Biochemist: A lysine sits in a loop at the heart of this site on our target, a DUF2853 domain-containing protein. The binder is an antibody Fv.

Target: MADASAYAENIKKYANGGYNQAAAEKIVGHLGIALRNKDSSIVACSDSGELDRVREKWCRGKLGLAEKQGELDAAIKTICDRMSAEGGQKSRVTFYYLLAEHFGKLPELGS

Starting antibody: VH: EVQLVQSGAEVKKPGSSVKVSCKASGYTFSTYAISWVRQAPGQGLEWMGEIFPIIGTAYYAQKFQGRVTITADESTSTAYMELSSLRSEDTAVYYCARWAISRNSLHYWGQGTLVTVSS VL: NFMLTQPHSVSESPGKTVTISCTRSSGSIRRYGVQWYQQRPGSAPTTVIYRNNQRPSGVPDRFSGSIDSSSNSASLTISGLKTEDEADYYCQSSDSTTDSAVFGGGTKLTVL

Computed backbone of the complex, before any changes:
């Protein structure tokens, strides 16, 4: 499993429930070399093309979510708003983790 | 606890409109869609549409396009469904329901509002 | 647009197993997914299966869901049938291209 220790405190800052380390490790592994680049390791909530890719590749693709597009887009907006409170950059690991939590997919990821 | 409380029963004449309210409590209203589902006497469930308050967008079943309007007032945590040009076939119990995101299903339902359309 | 087709009614004896089918007319039922709802007379529906085969907390494990991609159908299976399972059952699926939801016509389950 990939090491997610660098992301744990940021995840815990925003997560609603208990920290699922195994799920975080799966997300780090999924993102792979994208985490080596500062731009690809963060999510730009003002970039609709990037948010469309998060919806299609992470939500629909990896998480296998069959929800309607409005539900996926509403969830993405909710997490954008939640992470914008202090104006900092939004970690892609944390963003992906919060989406999985939002849709109840953390147990499945962490298995 | 999540609760959805609907306005009371209504009796309407053909050709008029009805507006049913659905007051939500126990959660952050803007975060979740509210769907409207009706059930005519002795019949099945029929999805009418929904609104996503956080993105401000409503979606409608094709059958109801042009006759139904779904809105939300975030300041009162209340969703509304207005159905116009009522016919006797529109006699039904109208439910509001909230998605349980982790379940991808309509888990939280209002008590239902009977709308009777008769001359 | 698409339709979900269910049998109008099914019946079976206590302790036995019943299966209720739900066939989607167009678009992959596996991809779009299926939810199942139970409705008793005078009550709002309750979820018994979501995302094809997941049970909400509190739903007994004798309720199960499955998908058959070759027939583009879903099934709700209730084993160890109890008289309290007598209800109407609805399948529901979505169309992400029109952002809409559709219910099946419903199946009345009688436990004799």
């Amino acid at each position: 499993m990939a090491d997610a220790s660098a992301y744990a405190e940021n995840i815990k800052k925003y997560a609603n429930g208990g920290y699922n380390q195994a799920a975080a490790e799966k997300i780090v592994g999924h993102l792979g070399i994208a985490l080596r680049n500062k731009d690809s390791s963060i999510v730009a909530c003002s970039d609709s093309g990037e948010l469309d890719r998060v919806r299609e590749k992470w939500c629909r693709g990896k998480l296998g979510l069959a929800e309607k597009q409005g539900e996926l887009d509403a969830a993405i907006k909710t997490i954008c708003d939640r992470m914008s409170a202090e104006g900092g950059q939004k970690s892609r690991v944390t963003f992906y983790y919060l989406l999985a939590e939002h849709f109840g997919k953390l147990p499945e990821l962490g298995s | 606890e999540v609760q959805l409380v609907q306005s009371g029963a209504e009796v309407k004449k053909p050709g008029s409109s009805v507006k049913v309210s659905c007051k939500a409590s126990g959660y952050t209203f803007s975060t979740y869609a509210i769907s409207w589902v009706r059930q005519a006497p002795g019949q099945g469930l029929e999805w009418m549409g929904e609104i996503f308050p956080i993105i401000g967008t409503a979606y409608y079943a094709q059958k109801f396009q042009g006759r139904v309007t779904i809105t939300a007032d975030e300041s009162t945590s209340t969703a509304y469904m207005e159905l116009s040009s009522l016919r006797s076939e529109d006699t039904a119990v109208y439910y509001c329901a909230r998605w349980a995101i982790s379940r991808n299903s309509l888990h939280y339902w209002g008590q239902g509002t009977l709308v009777t359309v008769s001359s | 647009n698409f339709m979900l087709t269910q049998p109008h009614s099914v019946s079976e004896s206590p302790g036995k197993t019943v299966t209720i089918s739900c066939t989607r007319s167009s678009g992959s039922i596996r991809r779009y997914g299926v939810q199942w709802y139970q409705q008793r007379p005078g009550s709002a529906p309750t979820t018994v299966i979501y995302r094809n085969n997941q049970r909400p907390s509190g739903v007994p494990d004798r309720f199960s869901g499955s998908i058959d991609s070759s027939s583009n159908s879903a099934s709700l299976t209730i084993s160890g049938l109890k008289t309290e399972d007598e209800a109407d059952y609805y399948c529901q699926s979505s169309d992400s291209t029109t952002d809409s939801a559709v219910f099946g016509g419903g199946t009345k389950l009688t436990v004799l």

What surrounds that lysine?

Structural biologist: Every structure and outcome here is a prediction, not an experimental result. Numbering is sequential along each chain. The lysine, target K68, forms a salt bridge with VH E50 and lies against VL S94 and D99. Nearby, VH F52, I54 and I55 cover a target helix.

Biochemist: With that design as the baseline, does VH N104->S tend to improve or spoil binding?

Structural biologist: It is predicted to spoil it. This CDR-H3 asparagine rests against target E67. Serine may be too short, though the candidate has no reliable pose to confirm that.

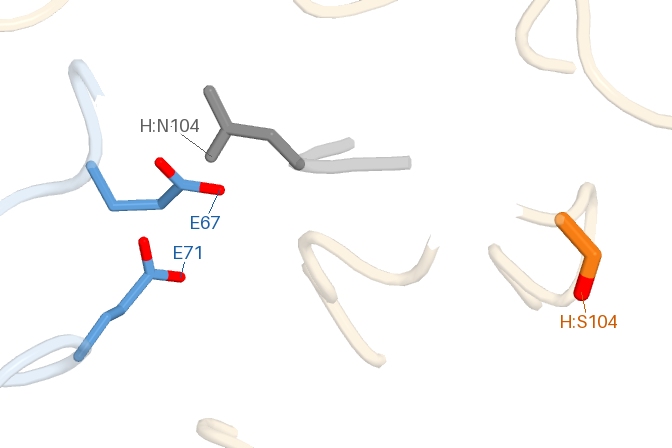
VH N104->S near target E67 and E71, with the old side chain gray, the new one orange and target residues blue. These views use one predicted model apiece and draw its polar contacts as dashes; the description keeps to bonds found in a majority of the models.

Biochemist: Claim: combining VL R31->K, S94->A and S100->D beats the baseline. Agree?

Structural biologist: Disagree; modelled binding is worse. VL R31 grazes target A66, while VL S94 packs against target K68 and VL S100 brushes it. The new arrangement is uncertain, and this candidate cannot apportion blame.

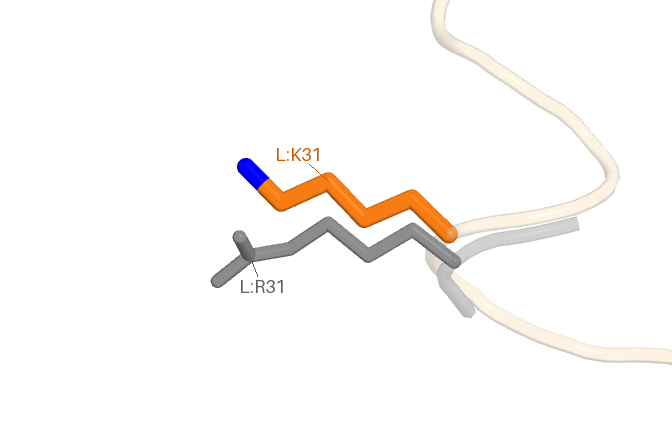
VL R31->K, with no target residue close enough to draw.

Biochemist: VL S100->D alone: keep or toss?

Structural biologist: Toss; predicted binding worsens. An acid in CDR-L3 near target K68 sounds attractive, but the serine hardly reaches that lysine, and no dependable pose shows aspartate pairing with it.

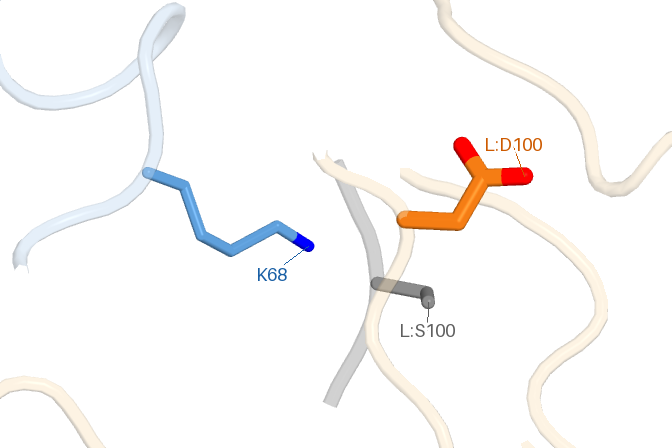
VL S100->D beside target K68.

Biochemist: Suppose VH F52->R goes in. What happens to binding?

Structural biologist: It is expected to decrease. This CDR-H2 ring lies over target G70 and E71, where glycine leaves the helix backbone accessible. The arginine candidate cannot be placed confidently; a flexible, charged chain probably suits that surface poorly.

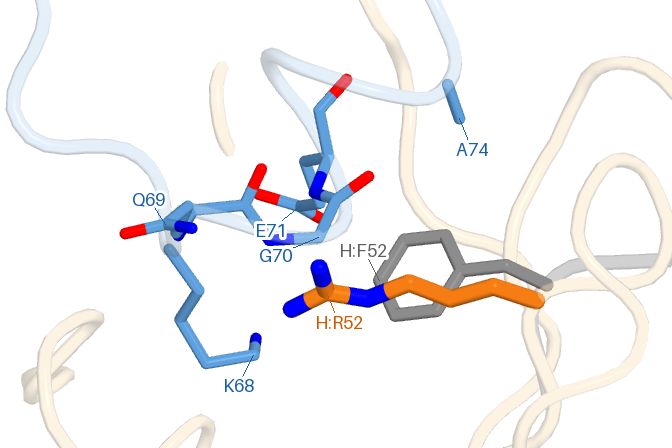
VH F52->R with target K68, Q69, G70, E71 and A74.

Biochemist: Do VL R51->L, S94->T and S100->R together help or hurt?

Structural biologist: They hurt, by prediction. VL R51, in CDR-L2, makes a salt bridge to target E67 and a hydrogen bond to the target F103 backbone. Leucine can make neither, but two neighbours of target K68 also change and the pose is unresolved, so the cause stays open.

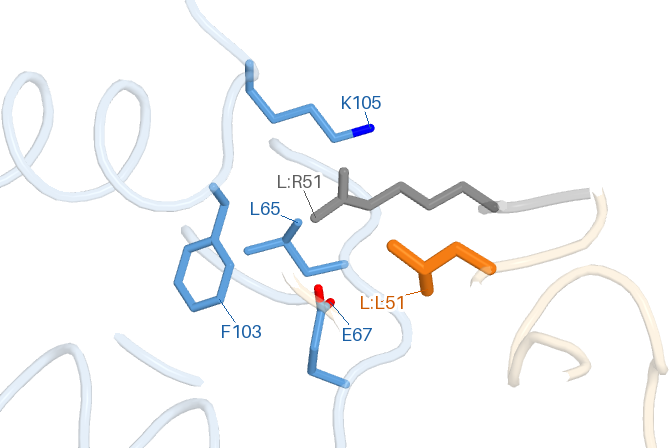
VL R51->L with target L65, E67, F103 and K105.

Biochemist: Claim: VL S94->R makes a better binder. Agree?

Structural biologist: Disagree; it computes as worse. Serine fits against target K68, and arginine might bring crowding and like-charge repulsion there. Without a trustworthy pose, that remains inference.

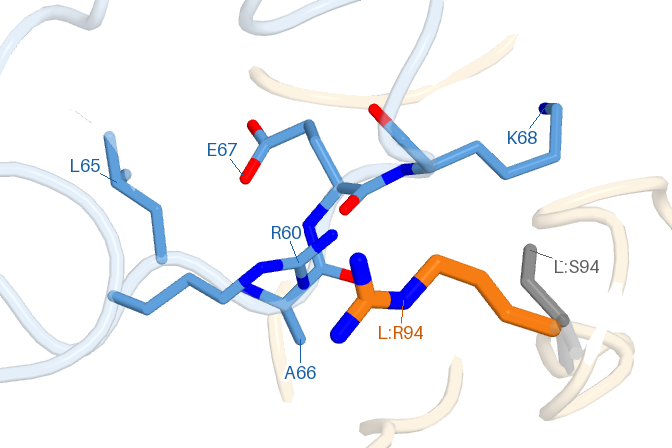
VL S94->R with target R60, L65, A66, E67 and K68.

Biochemist: Keep or toss VL S96->E?

Structural biologist: Toss; modelled binding weakens. This CDR-L3 serine only skims target R60 and Q69, and glutamate yields no settled pose. The contacts don't explain the loss.

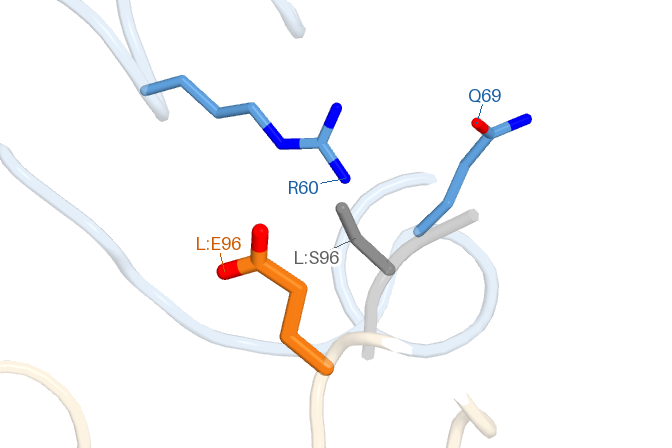
VL S96->E near target R60 and Q69.

Biochemist: What happens with VL R51->K?

Structural biologist: Predicted binding increases greatly, making this the baseline. Arginine bonds to target E67 and F103 but also sits near the positive target K105, whereas lysine holds no lasting target contact. Relief of repulsion may outweigh the lost bonds. Leucine would relieve it too, but its accompanying mutations could have masked that.

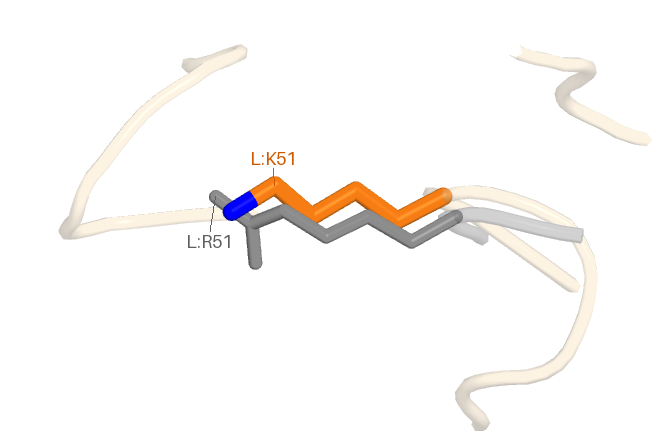
VL R51->K, with no target residue within drawing range.

Biochemist: Does VL S100->P improve or spoil that baseline?

Structural biologist: It spoils predicted binding badly. The serine's faint contact with target K68 hardly accounts for that, and no reliable pose emerges. Proline may distort CDR-L3; since aspartate also loses, serine perhaps supports the loop's shape.

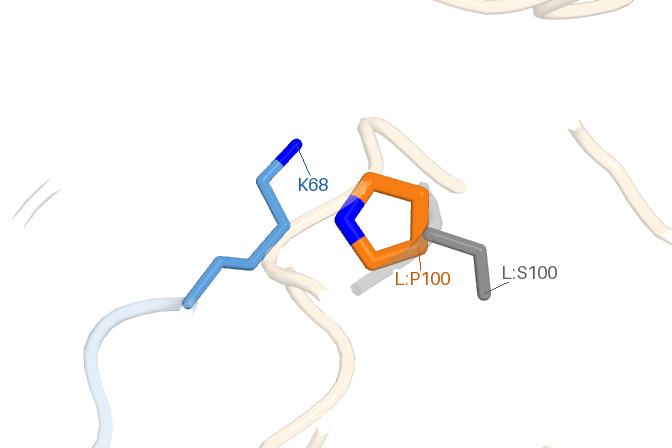
VL S100->P beside target K68.

Biochemist: Claim: VH Y59->H binds better than the baseline. Agree?

Structural biologist: Disagree; it is expected to bind far worse. This CDR-H2 tyrosine covers target G70. A smaller, more polar ring may cover it poorly, although the candidate's placement is uncertain.

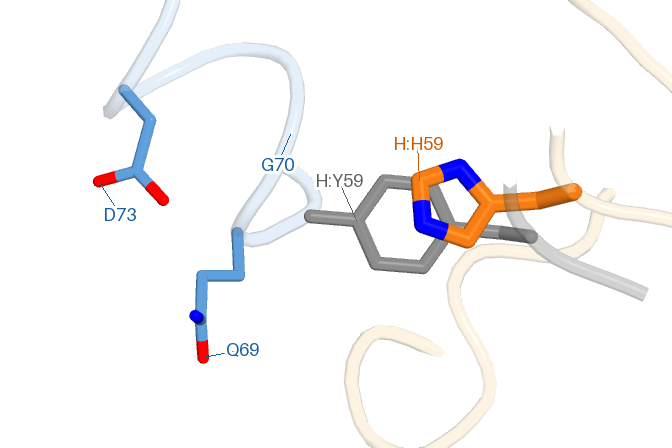
VH Y59->H with target Q69, G70 and D73.

Biochemist: VH F52->Y: keep or toss?

Structural biologist: Keep; computed binding improves, and tyrosine joins the baseline. Both rings lie against target G70 and E71, preserving the aromatic packing. Those contacts don't reveal why the hydroxyl helps.

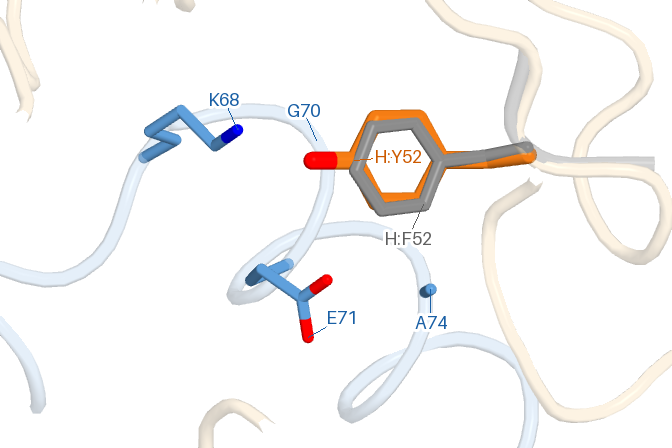
VH F52->Y with target K68, G70, E71 and A74.

Biochemist: If VL D99->K goes in, what does binding do?

Structural biologist: It decreases in the prediction. The CDR-L3 aspartate touches target K68 and hydrogen-bonds to the target Q69 backbone. Lysine merely leans on Q69, losing that bond, and its charge is probably unwelcome near K68.

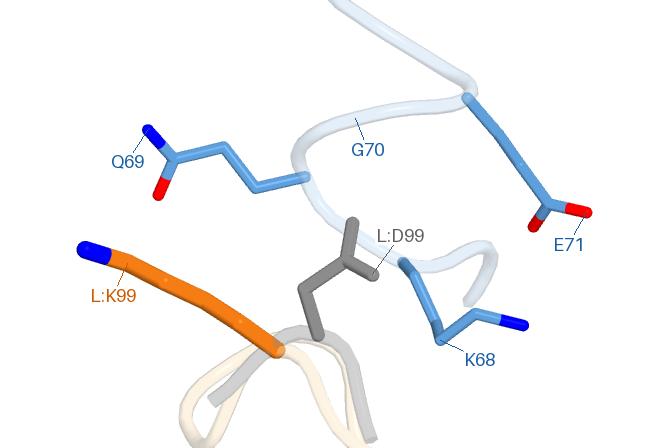
VL D99->K with target K68, Q69, G70 and E71.

Biochemist: Is VH E50->Y likely to help or harm?

Structural biologist: It harms modelled binding severely. This CDR-H2 glutamate supplies the salt bridge to target K68, which tyrosine cannot replace. No convincing pose remains, suggesting the charge pair anchors the interface.

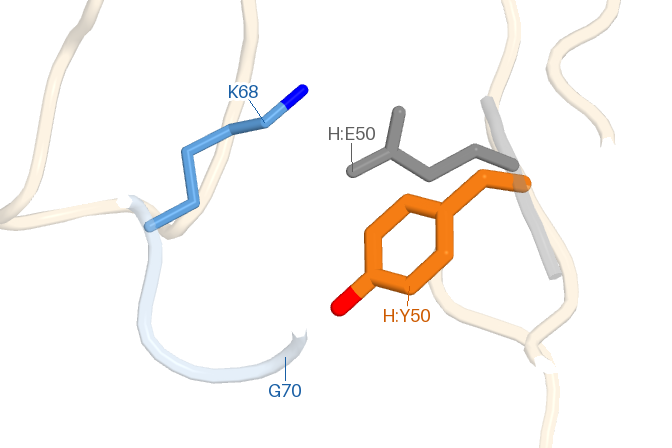
VH E50->Y near target K68 and G70.

Biochemist: Claim: VH N104->R with VL S94->I and A101->T beats the baseline. Agree?

Structural biologist: Agree; predicted binding is better, and all three carry forward. VH N104 has no stable contact in the outgoing baseline, whereas arginine forms a salt bridge with target E67. VL I94 packs against target E67 as well as K68, and VL T101 hydrogen-bonds to K68, which alanine only grazes.

Elsewhere, VH W99 gains contact with target K68, VH I101 meets target H102, and the VH S102 backbone hydrogen-bonds to target E71. No single mutation can take the credit.

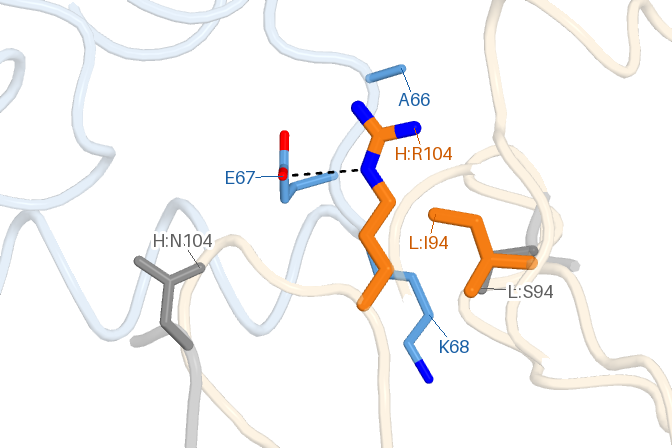
VL S94->I and VH N104->R with target A66, E67 and K68.

Biochemist: Keep or toss VH Y52->S?

Structural biologist: Toss; expected binding falls sharply. Tyrosine spans target G70, E71 and A74, while serine scarcely reaches A74. VH W99 and I101 gain packing against target E71, but VH S102 loses its bond to E71 and its contact with target F103. The ring seems to help position CDR-H3 too.

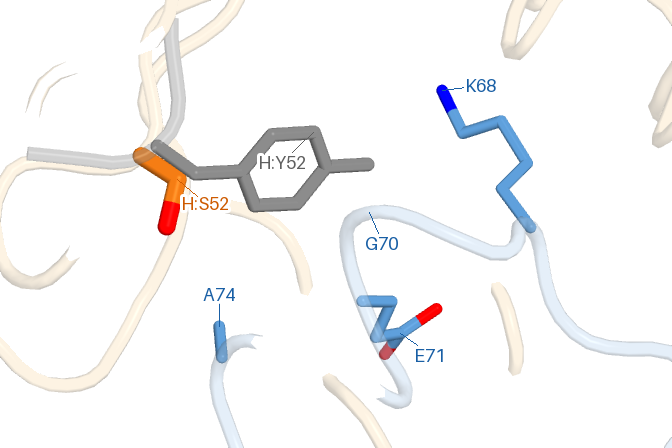
VH Y52->S with target K68, G70, E71 and A74.

Biochemist: Which candidate comes out best overall?

Structural biologist: The one carrying VH F52->Y and N104->R with VL R51->K, S94->I and A101->T. It is predicted to bind far better than the start, with a confidently modelled interface.

Its sequences: VH: EVQLVQSGAEVKKPGSSVKVSCKASGYTFSTYAISWVRQAPGQGLEWMGEIYPIIGTAYYAQKFQGRVTITADESTSTAYMELSSLRSEDTAVYYCARWAISRRSLHYWGQGTLVTVSS VL: NFMLTQPHSVSESPGKTVTISCTRSSGSIRRYGVQWYQQRPGSAPTTVIYKNNQRPSGVPDRFSGSIDSSSNSASLTISGLKTEDEADYYCQSIDSTTDSTVFGGGTKLTVL

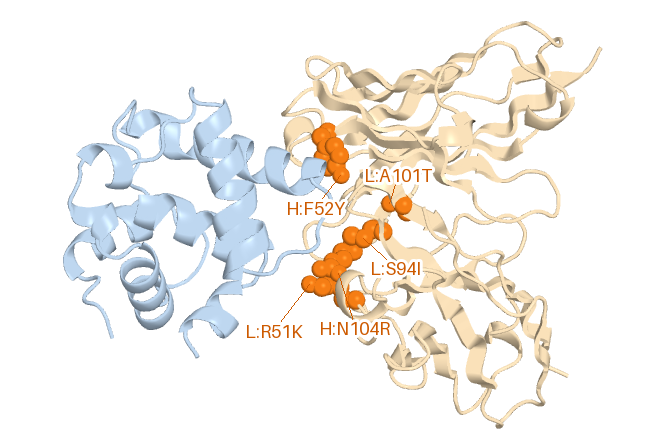
The final complex, with the target pale blue, the binder pale orange and side chains that differ from the start as orange spheres.

Biochemist: So what does this target want from a binder?

Structural biologist: The predictions favor surrounding target K68 with acids at VH 50 and VL 99, alongside VH W99. As a set, they also favor isoleucine at VL 94, hydrogen-bonding threonine at VL 101 and arginine at VH 104 facing target E67. Over target G70 they favor large aromatic rings, with tyrosine the best tried at VH 52 and 59, while VH I54 and I55 pack farther along the helix. At VL 51, lysine is preferred to arginine.

They argue against losing those acids or rings, placing positive charge beside target K68, and disturbing the VL serines at 96 and 100, however light their contacts look.